# Tuning an antibody Fv against diphthamide biosynthesis protein 3

The target, diphthamide biosynthesis protein 3: MSDDEGISIYDEVEIEDMTFDEAMGVYQFPCPCGDKFQITLEDLLDEQDIAVCPSCSLMIRVIFDLDDLPKPPTSGASGGQVPITA

The starting antibody: VH: QVQLQESGPGLVKPSETLSVTCTVSGGSVSGPGVILGWIRQPPGKGLEWIGSILQTKHTKYNPSLKSRVTISVDTSKNQFSLKLSSVTAADTAVYYCARASGKEIKYGGRRRRLKKFHWGQGTLVTVSS VL: DIQMTQSPSTLSASVGDSVTITCRASQSIYKRLAWYQQKPGKAPKLLIYKAKYLESGVPSRFSGSGSGTEFTLTISSLQPDDFATYYCQQDLDLEWTFGQGTKLEIK

Modelled complex:
Amino acid sequence: MSDDEGISIYDEVEIEDMTFDEAMGVYQFPCPCGDKFQITLEDLLDEQDIAVCPSCSLMIRVIFDLDDLPKPPTSGASGGQVPITA
Amino acid sequence: QVQLQESGPGLVKPSETLSVTCTVSGGSVSGPGVILGWIRQPPGKGLEWIGSILQTKHTKYNPSLKSRVTISVDTSKNQFSLKLSSVTAADTAVYYCARASGKEIKYGGRRRRLKKFHWGQGTLVTVSS
Amino acid sequence: DIQMTQSPSTLSASVGDSVTITCRASQSIYKRLAWYQQKPGKAPKLLIYKAKYLESGVPSRFSGSGSGTEFTLTISSLQPDDFATYYCQQDLDLEWTFGQGTKLEIK
């Protein structure tokens, strides 16, 4: 593969351009196949940065700063903070 | 560097099938994240998307053309083709092929992987008796 | 179906002017918008991708902005080489929908 030696990434998306689904705990972005790329907040906090489309397996890299993510509910719930949406 | 080159018939008679082939070098027509597409431009008019195919599998066509259009991919020749059936004078246009895929670039001193489009030079196809 | 509407259709300006071209999407395309320049007899040339990123080799007098449904291309300090037709294009989905074009003419 002449233009990618590792994970074949379709594109990169900044997290502020993704939509957060509070009920599912996932960030989403439209896929060209008609479905959506997904990555959980848990995966982002675990420093995973690949969102995958469940229908076509296309992948994007999510651009984010770990310090800007919502805190996990078990470690900082006293403030009542909701996850940030794009 | 990715390069695309169209090869087309130049002249097609009405009611026949228009066929254009795009040869790709410096990149694959297949694989994860590859989208191949066709765009046309009638003389003096704007750009019109014809159709696209994602990963040689997921296709979408312009609804106004969809009954007459087929896009096919030949991975062994690293080519993809457009066929447009039952042509009329309204199908006279410059036909462009295009490929989109992720490409590593430098931006702000960092390496980023961004979707990039590459276009062919275009080939004029005239539909005339 | 995502429709792209460009305005104005024709724009007259002089060398040295600054001009703005607007593109509106019928629904949010996030930042999935590209700007192209086209001269007669040539393929479109990419200027800006993802709404704001300049393609390599494009002069910094070109800039793009916007997100969602409203986007602008600004050309500051127009040069003679900038008189051409400009198109916006969305690439959020497989339907690579183009605006109808803006012809930038010398006054």
């Amino acid at each position: 593969m002449s233009d990618d030696e590792g994970i074949s990434i379709y594109d990169e998306v900044e997290i502020e351009d993704m939509t957060f689904d509070e009920a599912m705990g996932v960030y989403q972005f439209p896929c060209p196949c008609g479905d959506k790329f997904q990555i959980t907040l848990e995966d982002l906090l675990d420093e995973q940065d690949i969102a995958v489309c469940p229908s076509c397996s296309l992948m994007i890299r999510v651009i984010f700063d770990l310090d800007d993510l919502p805190k996990p509910p078990t470690s900082g719930a006293s403030g009542g903070q909701v996850p940030i949406t794009a | 560097q990715v390069q695309l080159q169209e090869s087309g018939p130049g002249l097609v008679k009405p009611s026949e099938t228009l066929s254009v082939t795009c040869t790709v070098s410096g990149g694959s027509v297949s694989g994860p994240g590859v989208i191949l597409g066709w765009i046309r431009q009638p003389p003096g008019k704007g750009l019109e998307w014809i159709g696209s195919i994602l990963q040689t599998k997921h296709t979408k066509y312009n609804p106004s053309l969809k009954s007459r259009v087929t896009i096919s991919v030949d991975t062994s020749k690293n080519q993809f083709s457009l066929k447009l059936s039952s042509v009329t004078a309204a199908d006279t246009a410059v036909y462009y092929c295009a490929r989109a895929s992720g490409k590593e670039i430098k931006y702000g001193g960092r390496r980023r992987r961004l979707k990039k489009f590459h276009w062919g030079q275009g080939t004029l196809v005239t539909v005339s008796s | 179906d995502i429709q792209m509407t460009q305005s104005p259709s024709t724009l007259s300006a002089s060398v040295g002017d600054s001009v703005t071209i607007t593109c509106r999407a019928s629904q949010s395309i996030y930042k999935r918008l590209a700007w192209y320049q086209q001269k007669p007899g040539k393929a479109p040339k990419l200027l800006i991708y993802k709404a704001k990123y300049l393609e390599s080799g494009v002069p910094s007098r070109f800039s793009g902005s916007g997100s969602g449904t409203e986007f602008t291309l600004t050309i500051s300090s127009l040069q003679p080489d900038d008189f051409a037709t400009y198109y916006c294009q969305q690439d959020l989905d497989l339907e690579w929908t183009f605006g109808q074009g803006t012809k930038l003419e010398i006054k």

The target site combines acidic residues (Asp11, Glu12, Glu14 and helical Asp17) with largely nonpolar surface (Ile9, Tyr10, Phe29, Pro30, Pro32, Cys33, Cys56 and Leu58). All structures and outcomes here are computed predictions, and none is measured in an assay. Residues are numbered sequentially along each chain, with no antibody scheme.

## Step 1

Two swaps come first: heavy-chain arginine 113 to glutamine and light-chain leucine 94 to phenylalanine. The arginine hydrogen-bonds to target Ile9 and Glu12; the leucine rests on target Pro32.

The pair seems to diminish predicted affinity. No reliable pose emerges, so the contacts cannot tell us why.

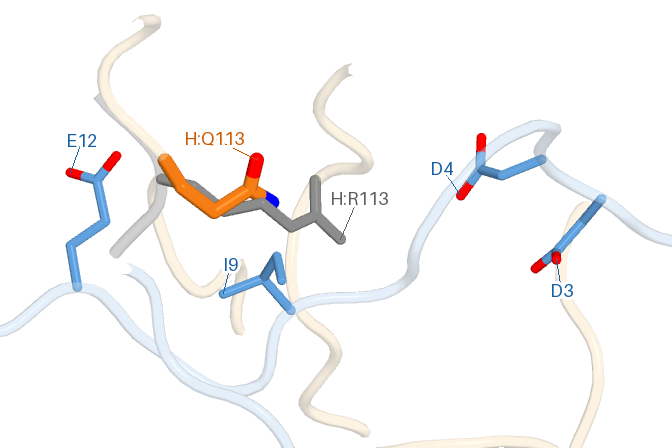
Heavy-chain arginine 113 (gray) to glutamine (orange), with target Ile9 and Glu12 (blue). Only one of the repeated predictions is pictured each time, with dashes for its possible hydrogen bonds; the text goes by what most predictions agree on, which may be fewer bonds.

## Step 2

This step changes heavy-chain isoleucine 35 to lysine, heavy-chain arginine 112 to isoleucine and light-chain tyrosine 30 to asparagine. Respectively, the originals touch target Tyr10 and Pro32, pair with Glu12, and cover Phe29 and Pro30.

This binder is a weaker predicted hit than the parent. Its placement is uncertain, but giving up nonpolar packing and a salt bridge is plausibly costly.

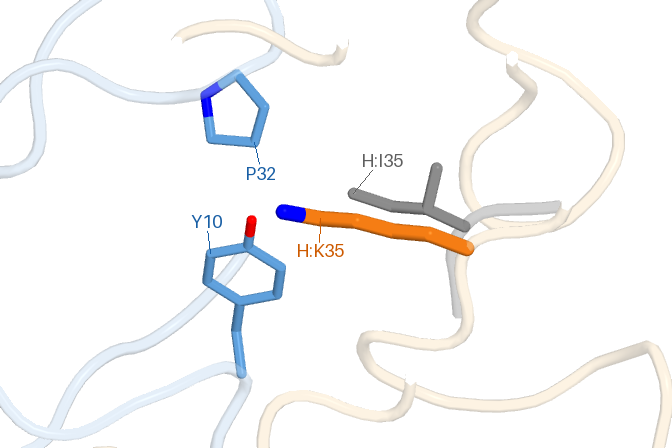
Heavy-chain isoleucine 35 to lysine, overlaid on the parent's pose, with target Tyr10 and Pro32.

## Step 3

The swaps are heavy-chain serine 101 to alanine, heavy-chain arginine 113 to threonine and light-chain lysine 50 to arginine. The serine has no stable contact, the arginine lies against target Ile9 and Glu12, and the lysine bonds to target Asp11 and Glu12.

With these swaps, the modelled binder grips far better and becomes the parent. Heavy-chain Thr113 keeps the backbone pairing with target Glu12, while light-chain Arg50 adds a salt bridge to target Glu14. Threonine's preference for extended backbones may help, though no swap is isolated.

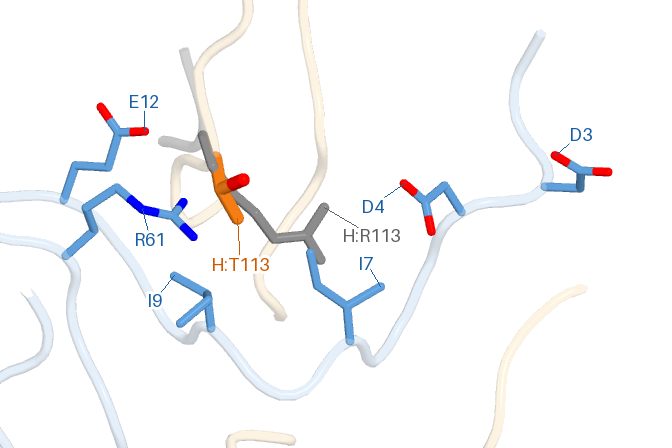
Heavy-chain arginine 113 to threonine, with target Ile9 and Glu12.

## Step 4

Next come heavy-chain glycine 102 to arginine and threonine 113 to tyrosine. The glycine grazes target Ile7, Ile9 and Tyr10; the threonine contacts target Ile9 and Glu12.

Computed affinity falls sharply. No dependable pose results; two bulky side chains may crowd a loop that runs close to the target.

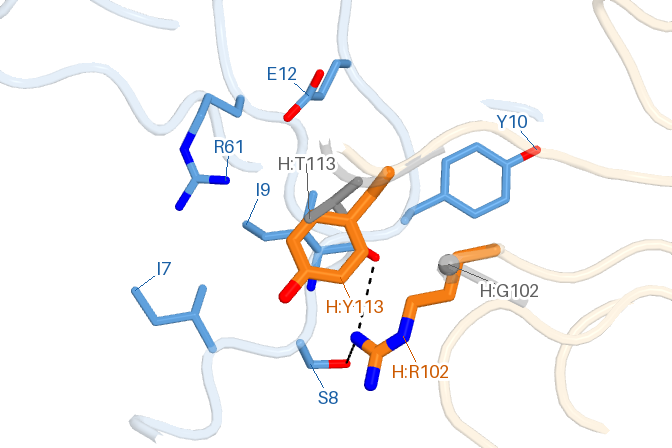
Heavy-chain glycine 102 to arginine and threonine 113 to tyrosine, with target Ile9, Tyr10 and Glu12.

## Step 5

The swaps are heavy-chain glutamine 55 to aspartate, heavy-chain lysine 115 to proline and light-chain arginine 32 to serine. On the target, the glutamine touches Leu58, the lysine Tyr10 and Asp11, and the arginine Asp11, Glu12 and Phe29.

The result is a much weaker predicted hit, with no settled pose. Removing two positive charges and adding a negative one may suit this acidic site poorly.

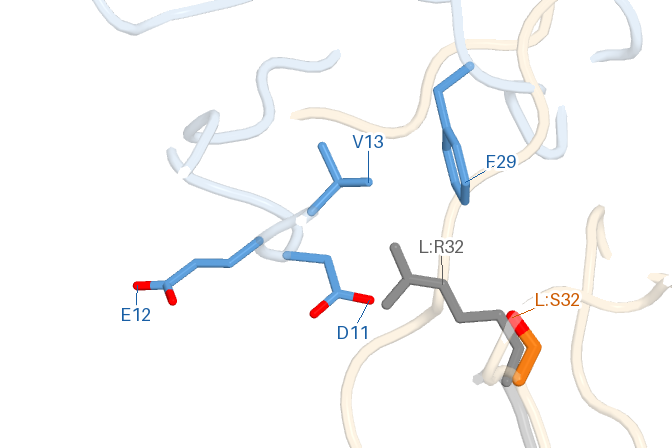
Light-chain arginine 32 to serine, overlaid on the parent's pose, with target Asp11, Glu12 and Phe29.

## Step 6

This step takes heavy-chain isoleucine 35 to tyrosine and lysine 115 to asparagine. Both originals lean on target Tyr10, and the lysine also meets Asp11.

The binder is expected to grip far worse. Its geometry is unresolved, though a second aromatic ring might not fit beside target Tyr10.

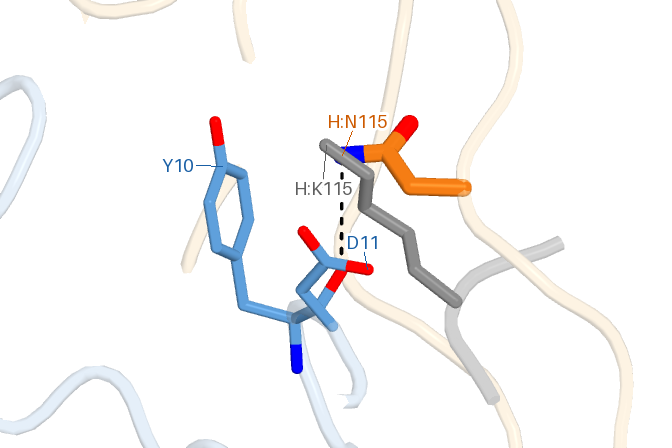
Heavy-chain lysine 115 to asparagine, with target Tyr10 and Asp11.

## Step 7

Heavy-chain glycine 33 to serine joins light-chain leucine 92 to phenylalanine and leucine 94 to lysine. The glycine skims target Tyr10 and Leu58; the leucines touch target Phe29 and Pro32, respectively.

Together they appear to lower modelled affinity. The serine meets target Tyr10, the phenylalanine adds Pro30, and the lysine hydrogen-bonds to the Pro32 backbone. Lost nonpolar cover on that proline may outweigh these gains.

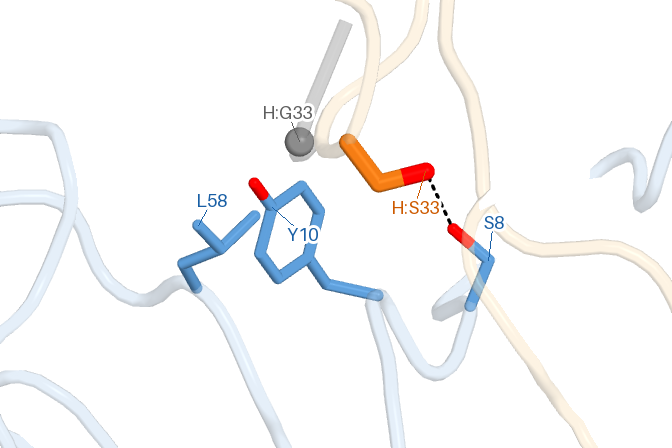
Heavy-chain glycine 33 to serine, with target Ser8, Tyr10 and Leu58.

## Step 8

Heavy-chain lysine 115 to histidine accompanies light-chain arginine 32 to serine. The lysine hydrogen-bonds to target Tyr10 and Asp11, and the arginine forms a salt bridge with that aspartate.

This is a far weaker computed hit than the parent. The pose shifts, the histidine keeps only its packing against target Tyr10, and the serine loses steady contact. Salt bridges to target Glu14 vanish too, suggesting a looser hold on the acidic stretch.

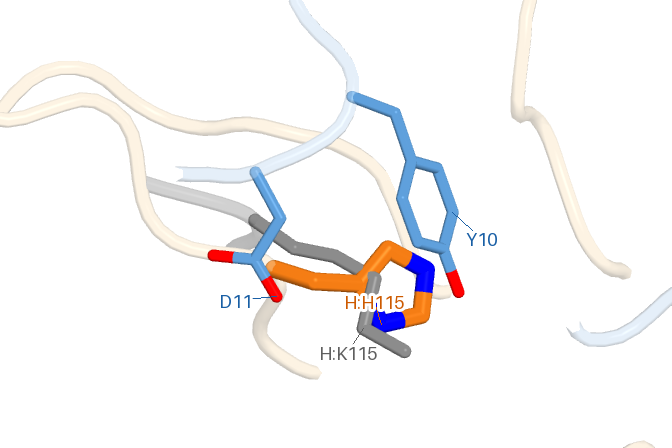
Heavy-chain lysine 115 to histidine, with target Tyr10 and Asp11.

## Step 9

Here the swaps are heavy-chain leucine 114 to glutamine and light-chain tyrosine 30 to glutamine. The leucine brushes target Tyr10 through Glu12; the tyrosine covers target Asp17, Phe29 and Pro30.

The modelled binder grips about the same, and the parent stays. Light-chain Gln30 keeps only target Phe29 and light-chain Arg50 loses its salt bridges, but a new hydrogen bond from heavy-chain Thr113 to target Arg61 may help compensate.

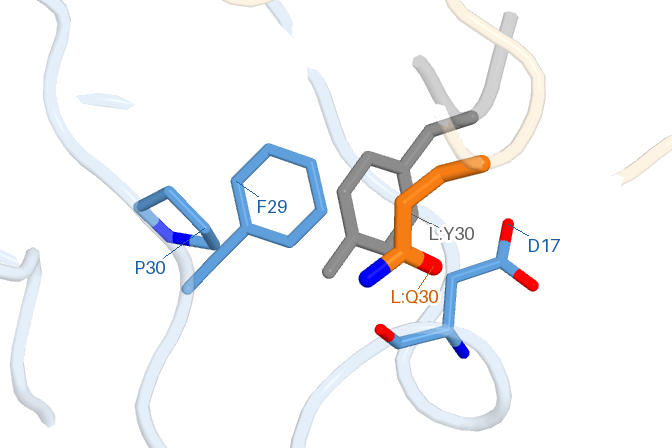
Light-chain tyrosine 30 to glutamine, with target Asp17, Phe29 and Pro30.

## Step 10

Heavy-chain arginine 99 to serine comes with light-chain leucine 94 to valine. The arginine has no lasting target contact; the leucine sits on target Pro32.

These swaps seem to reduce predicted affinity. Valine still reaches the proline, so the contacts leave the loss unexplained.

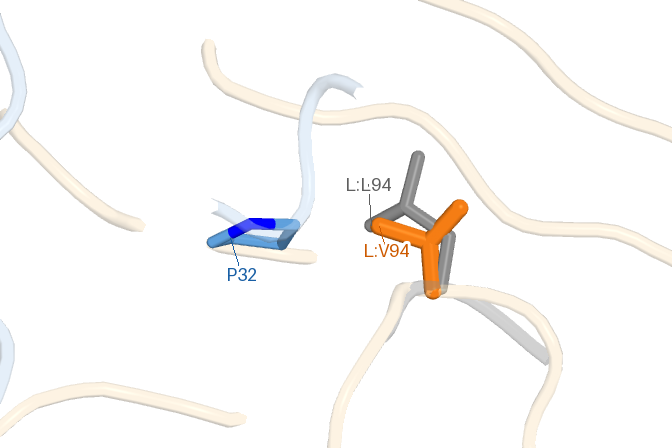
Light-chain leucine 94 to valine, with target Pro32.

## Step 11

Now consider heavy-chain leucine 54 to tryptophan and arginine 112 to lysine. The leucine nestles among target Pro32, Cys33 and Leu58; the arginine bridges target Glu12 and Glu14.

The prediction is a much weaker hit, without a trustworthy pose. Tryptophan may fit this patch badly, or lysine may miss arginine's broader hydrogen bonding.

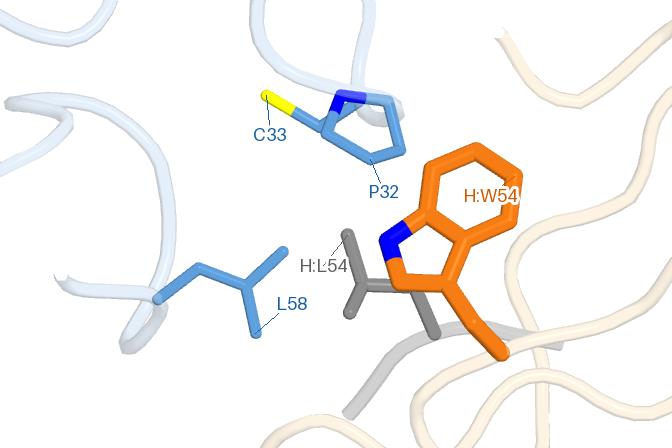
Heavy-chain leucine 54 to tryptophan, with target Pro32, Cys33 and Leu58.

## Step 12

The swaps are heavy-chain isoleucine 35 to leucine and alanine 101 to proline. The isoleucine presses against target Tyr10, while the alanine has no consistent contact.

With both, the predicted grip is far worse. The binder shifts, the leucine only grazes target Tyr10, and heavy-chain Arg112 loses target Glu12. Heavy-chain Lys103 now pairs backbones with target Ile9. Proline may reshape the loop, or leucine's different branching may loosen the packing.

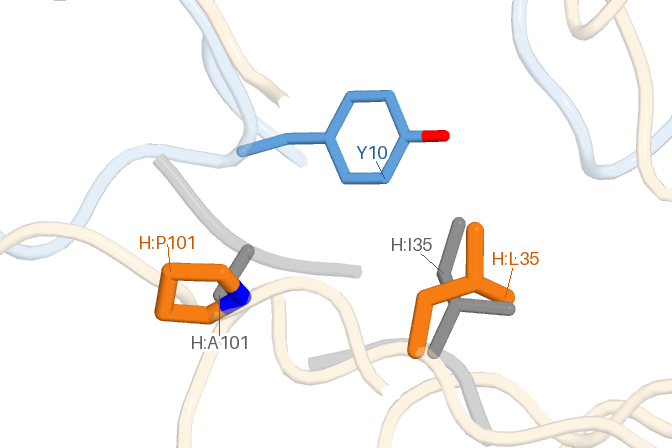
Heavy-chain isoleucine 35 to leucine and alanine 101 to proline, with target Tyr10 and the parent overlaid on the new pose.

## Step 13

This step changes heavy-chain leucine 54 to asparagine and arginine 99 to asparagine. Only the leucine steadily touches the target, at Pro32, Cys33 and Leu58.

Modelled affinity drops steeply, and the binder cannot be placed reliably. A polar amide is probably a poor partner for this nonpolar patch, though the arginine may matter indirectly.

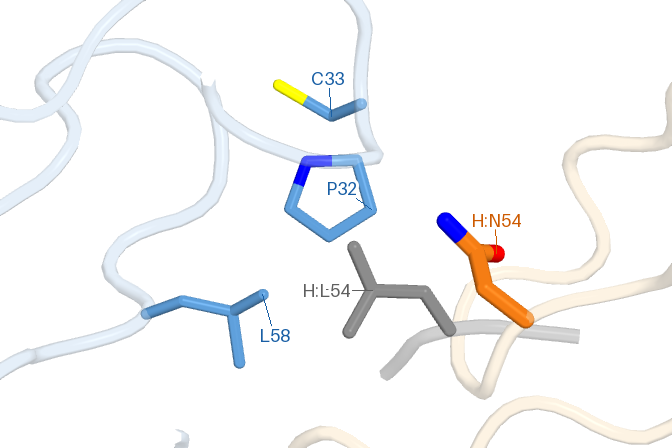
Heavy-chain leucine 54 to asparagine, with target Pro32, Cys33 and Leu58.

## Step 14

Heavy-chain alanine 100 to glutamate is paired with light-chain aspartate 93 to threonine. The alanine lacks a regular contact, and the aspartate just reaches target Pro32.

This binder is a comparable predicted hit, so the parent remains. The glutamate hydrogen-bonds to target Tyr10, perhaps offsetting a lost salt bridge between light-chain Lys31 and target Glu14.

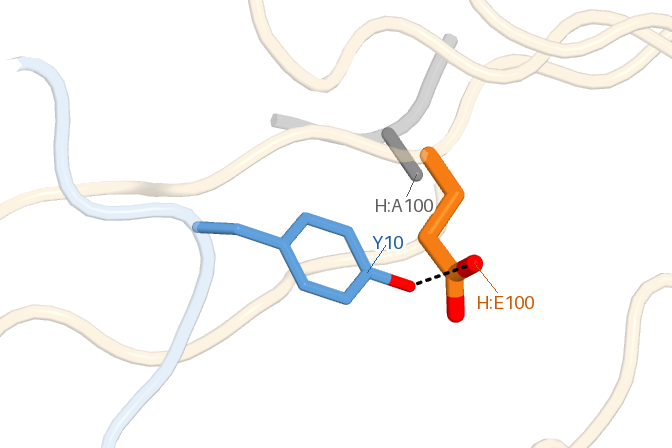
Heavy-chain alanine 100 to glutamate, with target Tyr10.

## Step 15

Next are heavy-chain alanine 100 to leucine and lysine 115 to proline. The alanine has no stable contact; the lysine packs against and hydrogen-bonds to target Tyr10 and Asp11.

The modelled binder grips better and becomes the parent. Proline keeps the packing without the hydrogen bonds, and leucine brushes target Tyr10. Either a stiffer loop or added nonpolar surface could help. Step 5 also included this proline, so its loss probably involved the accompanying swaps.

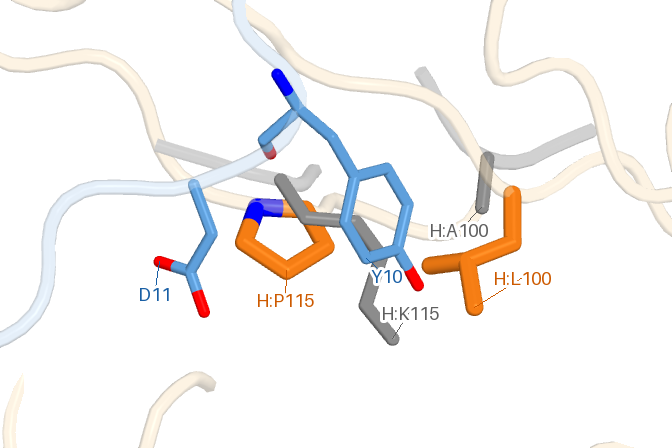
Heavy-chain lysine 115 to proline and alanine 100 to leucine, with target Tyr10 and Asp11.

## Step 16

Heavy-chain histidine 58 to isoleucine accompanies light-chain arginine 50 to lysine, a reversion. The histidine skims target Cys56; the arginine bonds to target Asp11 and the Glu12 backbone.

The pair seems to enhance predicted affinity, and both are carried forward. Lysine keeps the same bonds, while isoleucine lightly touches target Cys33 and Cys56. A nonpolar neighbour may suit those cysteines, but such small contact changes explain little.

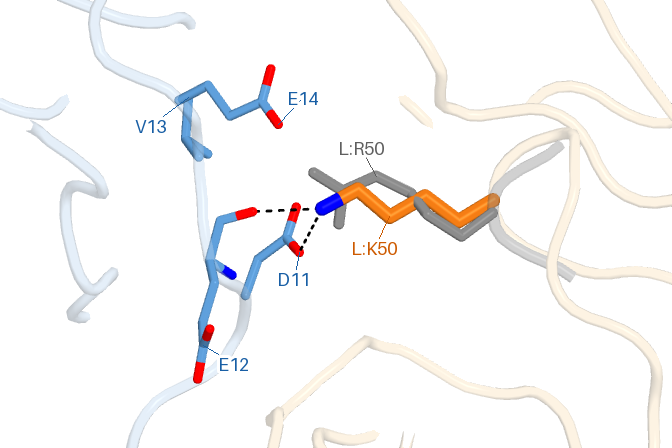
Light-chain arginine 50 to lysine, with target Asp11, Glu12 and Glu14.

## Step 17

The swaps are heavy-chain lysine 57 to glycine, heavy-chain glycine 108 to arginine and light-chain aspartate 93 to threonine. The aspartate grazes target Pro32; the others have no steady partner.

The computed hit is comparable to the parent, which stays. The new residues remain peripheral, and added packing around target Cys33 and Cys56 may balance a lost hydrogen bond from heavy-chain Gln55.

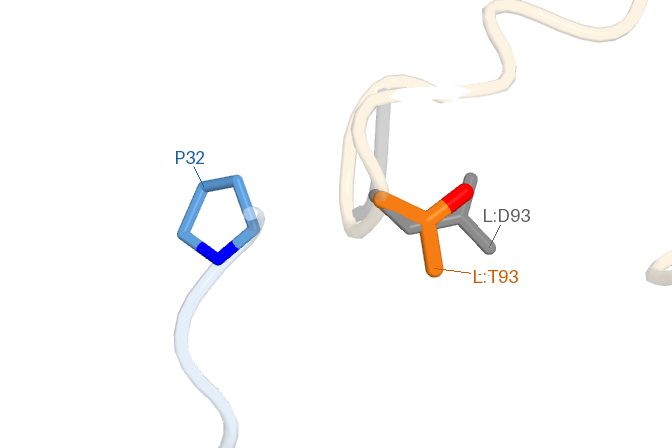
Light-chain aspartate 93 to threonine, with target Pro32.

## Step 18

This step takes light-chain arginine 32 to tyrosine and aspartate 93 to threonine. The arginine bonds to target Tyr10 and Asp11, and the aspartate brushes target Pro32.

The binder is expected to grip about the same, and neither swap is kept. Tyrosine hydrogen-bonds to target Asp11 and lies against it and Phe29, plausibly making up for the lost salt bridge.

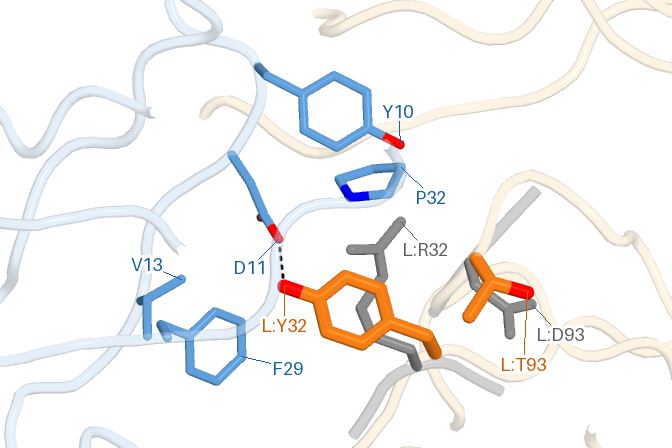
Light-chain arginine 32 to tyrosine and aspartate 93 to threonine, with target Asp11, Phe29 and Pro32.

## What this target wants

The best design, predicted to bind far better than the start, combines steps 3, 15 and 16: VH: QVQLQESGPGLVKPSETLSVTCTVSGGSVSGPGVILGWIRQPPGKGLEWIGSILQTKITKYNPSLKSRVTISVDTSKNQFSLKLSSVTAADTAVYYCARLAGKEIKYGGRRRTLPKFHWGQGTLVTVSS VL: DIQMTQSPSTLSASVGDSVTITCRASQSIYKRLAWYQQKPGKAPKLLIYKAKYLESGVPSRFSGSGSGTEFTLTISSLQPDDFATYYCQQDLDLEWTFGQGTKLEIK

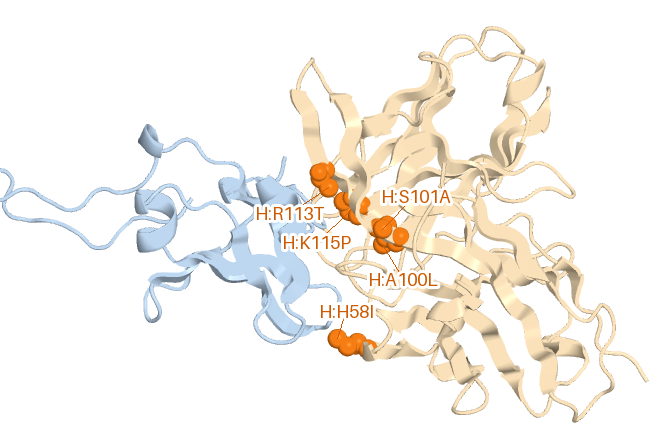
The final complex, with the target pale blue, the binder pale orange and side chains that differ from the start as orange spheres.

The predictions favor positive partners for the target's acids: heavy-chain Arg112 at Glu12, light-chain Lys31 at Asp17, and light-chain Arg32 and Lys50 at Asp11. Tyrosine appears tolerable at light-chain 32, where it still reaches that aspartate.

They also favor compact residues along target Ile9 to Glu12, with heavy-chain Thr113 pairing backbones and Pro115 packing. Medium-sized aliphatic side chains suit target Tyr10, Pro32 and Cys33, as with heavy-chain Ile35 and Leu54 and light-chain Leu94.

Designs fare worse in prediction when they replace those three aliphatic residues or heavy-chain Arg99 or Arg112, put serine at light-chain 32, or enlarge heavy-chain 102 and 113 together. Because swaps always come in groups, each single-position preference remains an inference.